# Nanobody variants against a Deinococcus sensory transduction regulator

The target was a sensory transduction regulator from Deinococcus.

Target sequence: MTLHPAAHASSPLTEDLVTALRQLGLQADWLDDGALVEVGDHRIVLDVTRGGEGEVLVRAHMPLDIFVEEDSLPDSLMGLNLMNQTLDFGTLLLDPVEEEAEDDTPGTFAIVGRTVIWLGGTGPADVQRLSTHLHRFEAEVFNSLESAVNSAGAMTA

Starting nanobody, numbered sequentially along the chain: DVQLVESGGGLVQAGGSLRLSCAASGFTFRYSSDYWGRQAPGKGREWVSGITGRGSFTAYAKSVKGRFTISRDNAKNTLYLQMNNLKPEDTALYYCARKKSLFAPNDYWGQGTQVTVSS

Modelled complex:
Amino acid sequence: MTLHPAAHASSPLTEDLVTALRQLGLQADWLDDGALVEVGDHRIVLDVTRGGEGEVLVRAHMPLDIFVEEDSLPDSLMGLNLMNQTLDFGTLLLDPVEEEAEDDTPGTFAIVGRTVIWLGGTGPADVQRLSTHLHRFEAEVFNSLESAVNSAGAMTA
Amino acid sequence: DVQLVESGGGLVQAGGSLRLSCAASGFTFRYSSDYWGRQAPGKGREWVSGITGRGSFTAYAKSVKGRFTISRDNAKNTLYLQMNNLKPEDTALYYCARKKSLFAPNDYWGQGTQVTVSS
């Protein structure tokens, strides 16, 4: 398991944040190198770091279980670029899948939502802002992809 | 080459159930977003239900939501559609399809399996 470094424990900052999210009613867990939060039908991975002067930087990644093969990259990159121009709370990215390549198999990329939010700390108002941001991020990403996923295309000749 | 082969269609009375299967080959099934569509006689193709590569997300056309269930078995490279409480308006050629790209207009799809629902 990539989330099981033998000697590592979650940071106190991450544990504080997860605890506060749970108090707001979200399903959240800490991991050895981050946190996991369920929002809507998605699982969001958080990377939490302390900035200067008590500030907190939260980087969130939302795997979408949608993939692009290498030969579709030009169309997909253009489509994601256009879609990203309409997003307010995050960005859609392509990450290479780290599986070993097999002979004659095209490379594969996962579509991942990403958002970053800066908080003044981990107080109740900060955690409420995070929760609101994550819900808006999840909703807008899902809405943006829904029509592209939920349509029939023409048959390829 | 991409192949999608549907089965499980047939004649059924209104209120009945059918389970469609789609055998897939020629691509990495677990990384593919796939869907069921249908085409009634004299009408255009209608998207029915879709599912992402690992099954994390499913979606349904309003006309079938609550009655149809899409699923997949990635070990068997097979897509399924469980159709319950069938109505005469569900009569159509049902086909499975693979999204070529979220943003390109063309998909891969099979030859279809006929579902006929009698009154």

All structures and outcomes described here came from computational prediction, and none was measured in an assay.

## 1. Y31R

The first round examined Y31R in CDR1, which diminished predicted binding relative to the starting design, the initial baseline. The binder's Tyr31 had rested against target Phe67 and Thr108, whereas the arginine variant could not be placed reliably. A flexible, charged side chain probably substituted poorly for a ring on this strand surface.

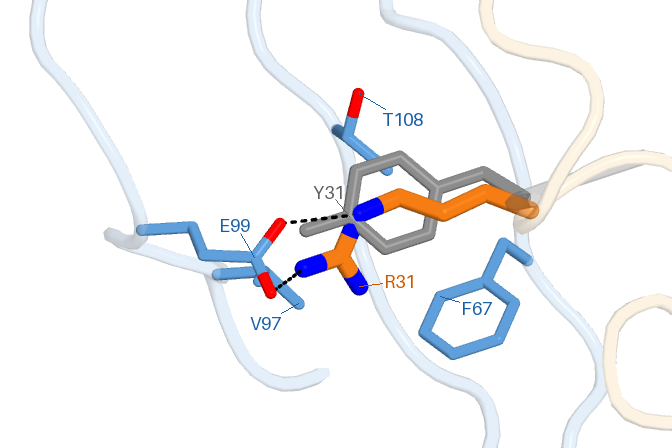
Y31R, with the old side chain in gray, the new one in orange, and target Phe67, Val97, Glu99 and Thr108 in blue. The close-ups each come from a single predicted structure, whose polar contacts are dashed; some don't hold up in repeat predictions, and the text doesn't count them.

## 2. S56K

The S56K variant, set against the baseline, was a weaker binder in the prediction. Ser56 in CDR2 had hydrogen-bonded to target Asp65 through both backbone and side chain. Lysine offered a complementary charge but left the binding mode uncertain, suggesting that a close fit mattered more than charge here.

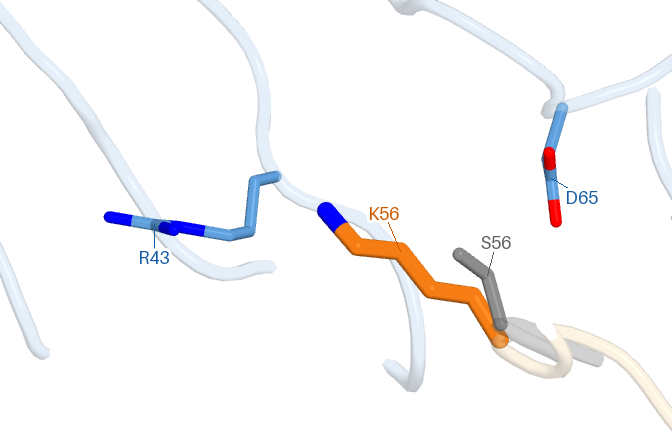
S56K laid onto the earlier design's pose, with target Arg43 and Asp65.

## 3. Y35V

Once Y35V was introduced, the nanobody became a weaker predicted binder. Its Tyr35, in CDR1, had touched target Ala152 and hydrogen-bonded to the backbone of Gly153. Valine lacks both the reach and the hydroxyl for this, which may explain why no dependable complex emerged.

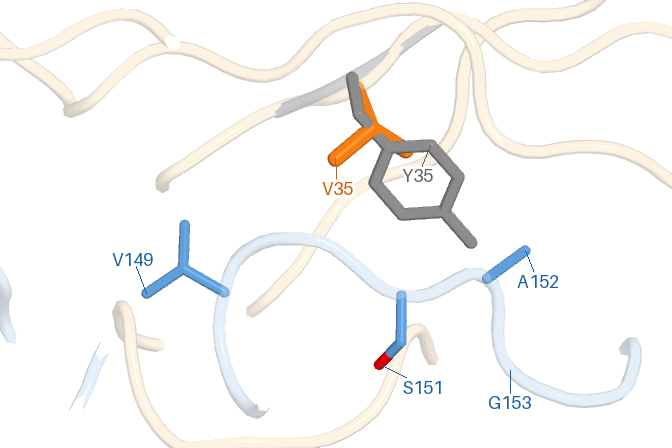
Y35V laid onto the earlier design's pose, with target Val149, Ser151, Ala152 and Gly153.

## 4. S33Y

This round examined S33Y in CDR1. Predicted binding was enhanced, and the variant became the baseline. Serine had only grazed target Ile66, whereas tyrosine lay along the target helix at Val149, Ala152 and Gly153 and hydrogen-bonded to the Val149 backbone. The nanobody shifted, bringing its Phe29 and Tyr31 against target Glu69 while its Tyr35 gave up its earlier interactions. The new ring's coverage of the helix apparently outweighed the losses.

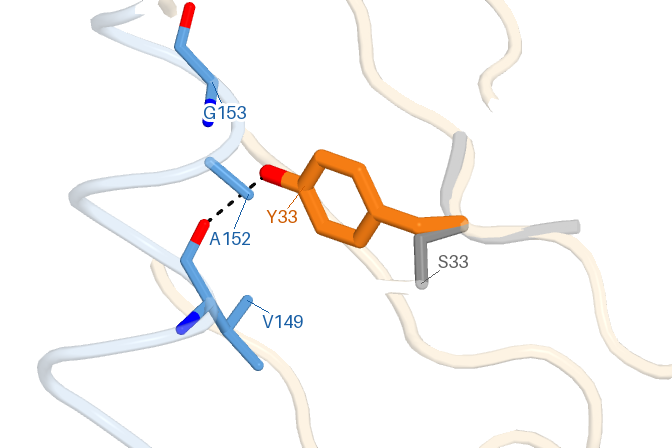
S33Y, with the old binder laid onto the new pose, beside target Val149, Ala152 and Gly153.

## 5. R30Q

Compared with the baseline, the R30Q variant was a stronger predicted binder, and the replacement was carried forward alongside S33Y. Neither residue at this CDR1 position touched the target consistently, and binder Phe29 lost its contact with target Glu69. The contacts did not explain the gain.

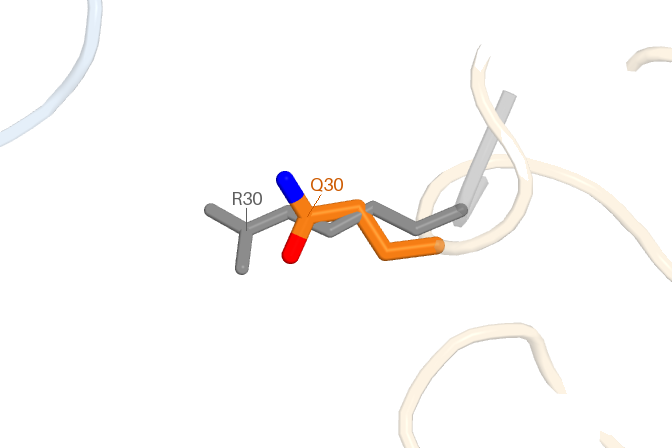
R30Q, with no target residue close enough to be drawn.

## 6. F103L

With F103L in CDR3, the nanobody became a far weaker binder in the model. Its Phe103 had covered a target helix at Asp75, Ser76, Gly79, Leu80 and Met83. Leucine reached only Asp75, Met78 and Gly79, and the binder moved. Glycine leaves a shallow hollow on a helix, which a broad, flat ring probably filled better than a branched side chain.

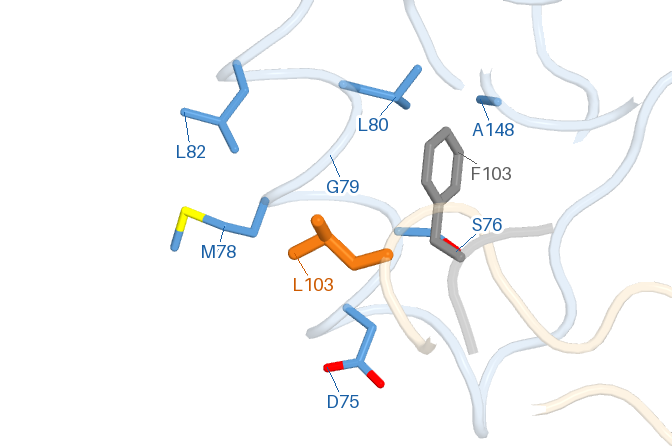
F103L among target residues including Asp75, Ser76, Met78, Gly79 and Leu80.

## 7. S56N

The replacement examined next, S56N, diminished predicted binding. Binder Ser56 now hydrogen-bonded to the backbones of target Leu64 and Asp65, and asparagine kept only the Leu64 bond. The salt bridge from binder Arg54 to target Asp65 also disappeared, so the larger amide may have unsettled the seating of CDR2.

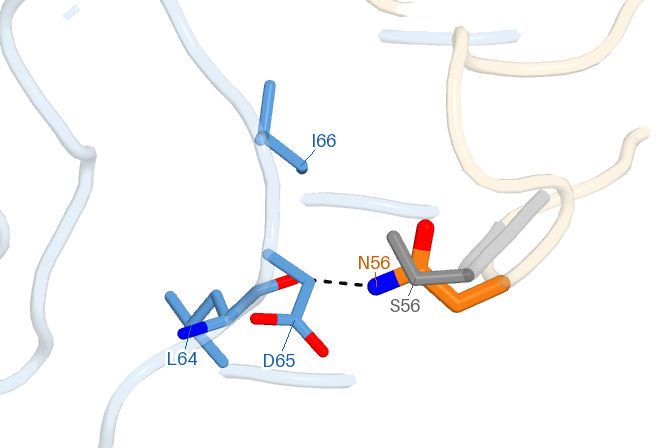
S56N beside target Leu64, Asp65 and Ile66.

## 8. Y31K

The Y31K variant was predicted to be a far weaker binder than the baseline. The binder's tyrosine had contacted target Phe67, Glu69 and Thr108, and with lysine no trustworthy arrangement was found. As with arginine, a positive charge seemed unable to compensate for the ring, despite the nearby glutamate.

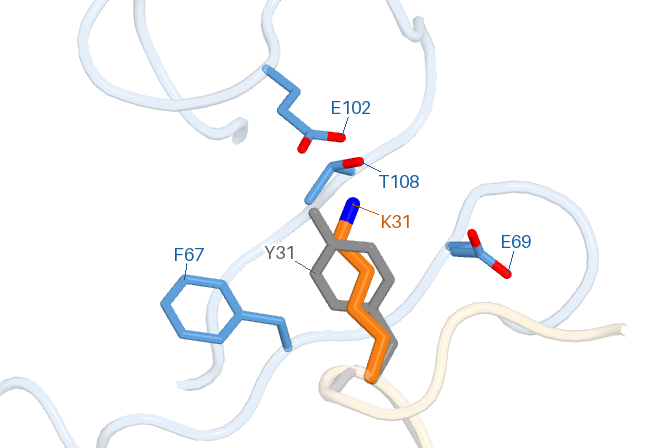
Y31K laid onto the earlier design's pose, with target Phe67, Glu69, Glu102 and Thr108.

## 9. Y33L

Once Y33L was introduced, modelled binding became weaker. Leucine still touched target Val149, but lost tyrosine's contacts with Ala152 and Gly153 and its hydrogen bonds to the Val149 and Gly153 backbones. The nanobody also changed position. Hydrophobicity alone appeared to supply only part of what this site needed.

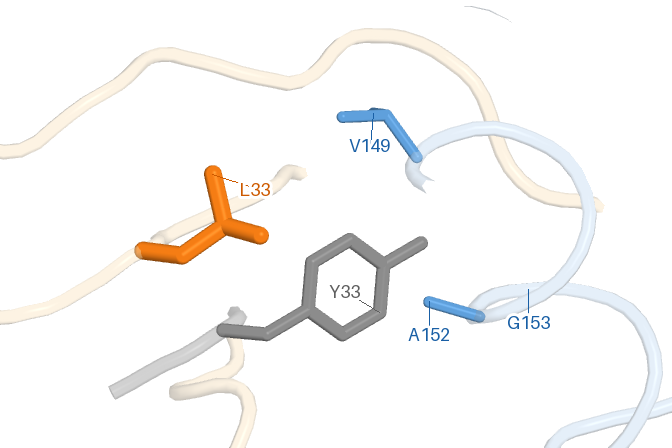
Y33L beside target Val149, Ala152 and Gly153.

## 10. L102K

This round tested L102K in CDR3, which greatly diminished predicted binding. The binder's Leu102 had sat against target Ala148 and Val149, while the lysine variant had no well-defined placement. That nonpolar patch presumably offered nothing to offset the cost of burying a charge.

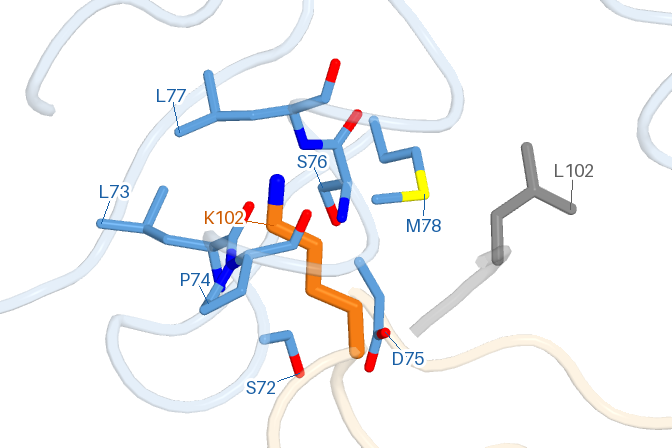
L102K laid onto the earlier design's pose, with target residues Ser72 through Met78.

## 11. S56D

Set against the baseline, the S56D variant was a far weaker predicted binder. Serine's hydrogen bonds to the target backbone at Leu64 and Asp65 gave way to no stable contact, and binder Thr52 parted from target Ile66. Aspartate cannot donate a side-chain hydrogen bond and was probably also repelled by target Asp65.

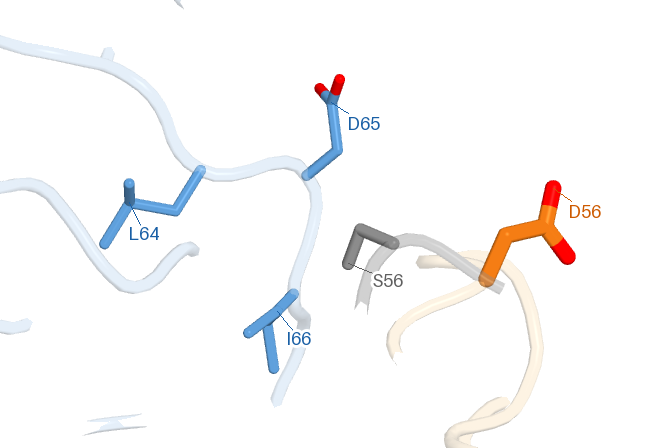
S56D beside target Leu64, Asp65 and Ile66.

## 12. S101Y

After S101Y was introduced in CDR3, the nanobody became a much weaker binder by prediction. Serine had only brushed target Val68, Ser72 and Ser76, and the tyrosine variant could not be positioned with confidence. Those light contacts may have marked a gap too narrow for a ring.

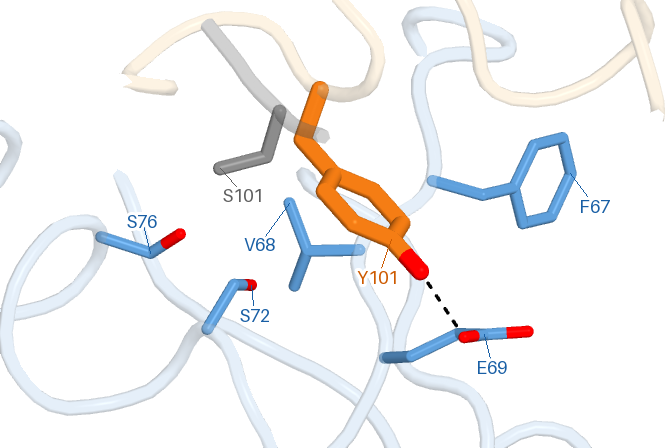
S101Y with target Phe67, Val68, Glu69, Ser72 and Ser76.

## 13. F103M

Here F103M was examined, and computed binding fell sharply. Phenylalanine had spanned the target helix from Asp75 to Met83, but methionine yielded no reliable complex. Together with the leucine result, this suggested a need for a rigid aromatic face.

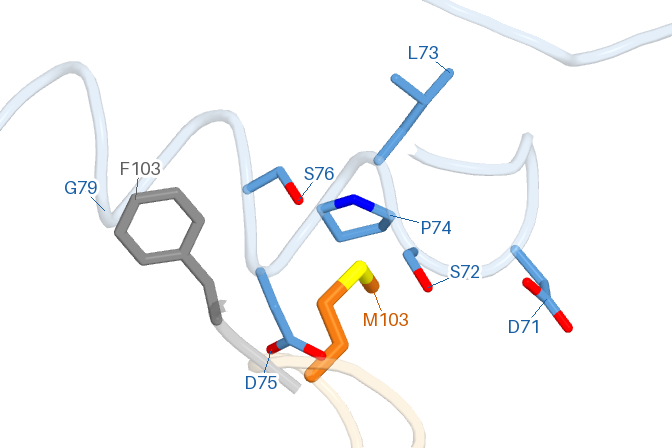
F103M laid onto the earlier design's pose, with target residues Asp71 through Ser76 and Gly79.

## 14. A59R

The A59R variant was a far weaker binder than the baseline in the model. Ala59 in CDR2 had fitted against target Val149 and Asn150. Arginine met Phe142 and Asn150 instead, and the nanobody shifted, drawing its Tyr33 off target Ala152 and Gly153. The long side chain probably prevented a close approach to the helix.

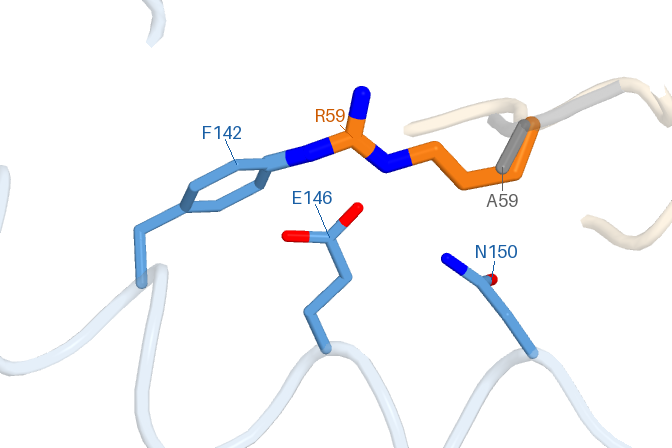
A59R, with the old binder laid onto the new pose, beside target Phe142, Glu146 and Asn150.

## 15. D107P

Once D107P was introduced in CDR3, the nanobody became a far tighter predicted binder and the new baseline. Its Asp107 had made no lasting target contact in the preceding baseline, whereas proline lay against target Thr156. Binder Tyr35 gained hydrogen bonds to that threonine's backbone and side chain, and framework Arg45 reached target Ala157. Proline may have stiffened the loop while offering a nonpolar surface to the target's C-terminal end.

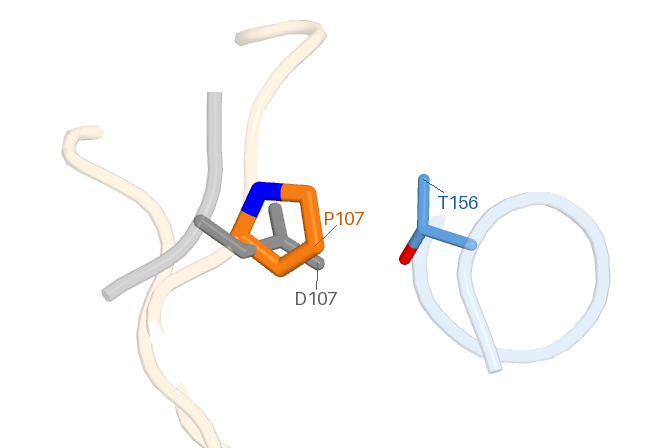
D107P beside target Thr156.

## 16. T52L

This round examined T52L in CDR2, which diminished predicted binding. Both residues contacted target Ile66, but with leucine, binder Tyr33 lost its hold on target Gly153 and binder Tyr35 lost its bond to the target's Thr156 backbone. The extra bulk may have disturbed these interactions more than new contacts elsewhere could repay.

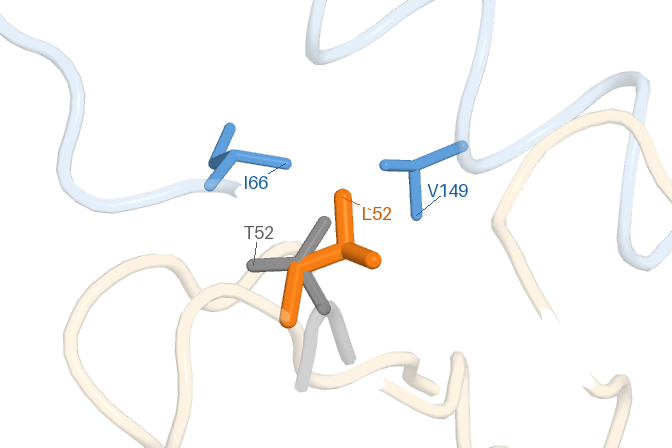
T52L with target Ile66 and Val149.

## 17. T28N

The T28N variant was predicted to be a roughly equivalent binder, so the baseline was retained. Thr28 in CDR1 had scarcely reached target Glu69, while asparagine lay against it and formed a hydrogen bond. Such a bond may gain little when it merely replaces bonds to water.

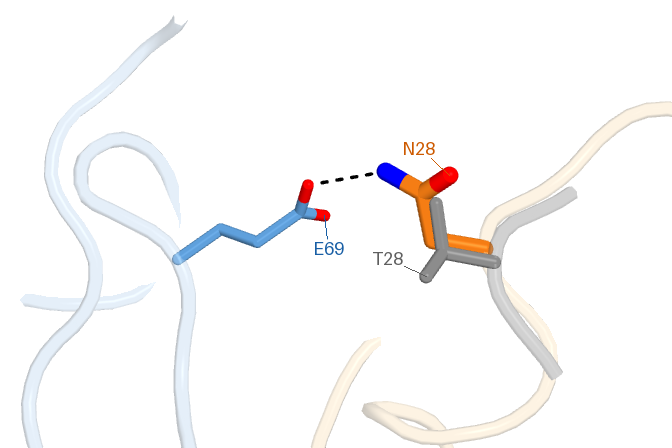
T28N beside target Glu69.

## 18. Y33A

With Y33A in place, the nanobody became a far weaker predicted binder. Alanine kept none of tyrosine's contacts with target Val149, Ala152 and Gly153, and binder Tyr35 lost its hydrogen bonds to target Thr156. The ring thus appeared both to grip the helix and to support neighbouring interactions.

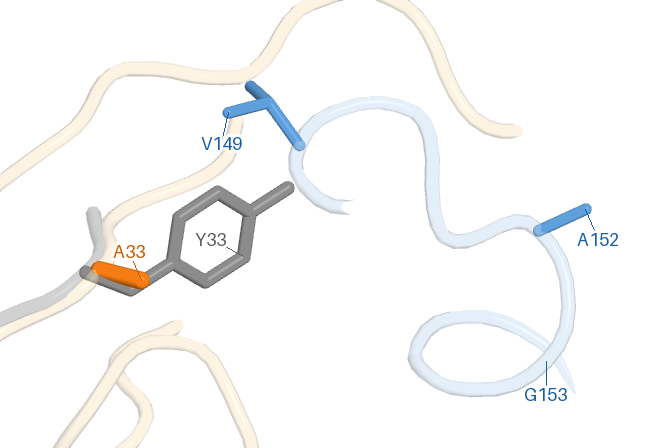
Y33A beside target Val149, Ala152 and Gly153.

## What the target wants from a binder

The best design was that of round 15, which carried R30Q, S33Y and D107P and was predicted to bind far better than the start, with a confidently modelled interface.

Final sequence: DVQLVESGGGLVQAGGSLRLSCAASGFTFQYSYDYWGRQAPGKGREWVSGITGRGSFTAYAKSVKGRFTISRDNAKNTLYLQMNNLKPEDTALYYCARKKSLFAPNPYWGQGTQVTVSS

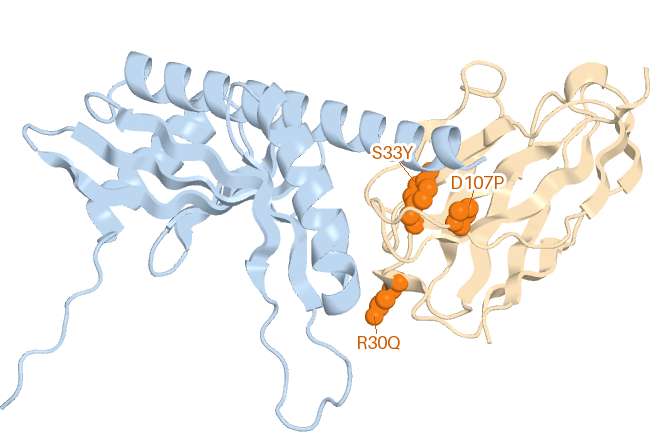
The final complex, with the target in pale blue, the binder in pale orange and the side chains that differ from the start as orange spheres.

The predictions favored an interface carried by aromatic binder residues: Tyr31 against target Phe67, Tyr33 along the target helix from Val149 to Gly153, Tyr35 reaching target Gly153 and Thr156, and Phe103 over target Gly79. Every aliphatic or charged replacement of these rings fared worse. Nonpolar side chains were also preferred in CDR3, with Leu102 against target Ala148 and Val149, and Pro107 against target Thr156. Glutamine was favored over arginine at binder position 30, for no evident structural reason.

Elsewhere the predictions favored small binder residues, namely Thr52, Ala59, Ser101 and Ser56, the last hydrogen-bonding to the target backbone at Leu64 and Asp65. They argued against adding bulk at these sites, placing a charge against the nonpolar helix face, or setting an acidic side chain beside target Asp65.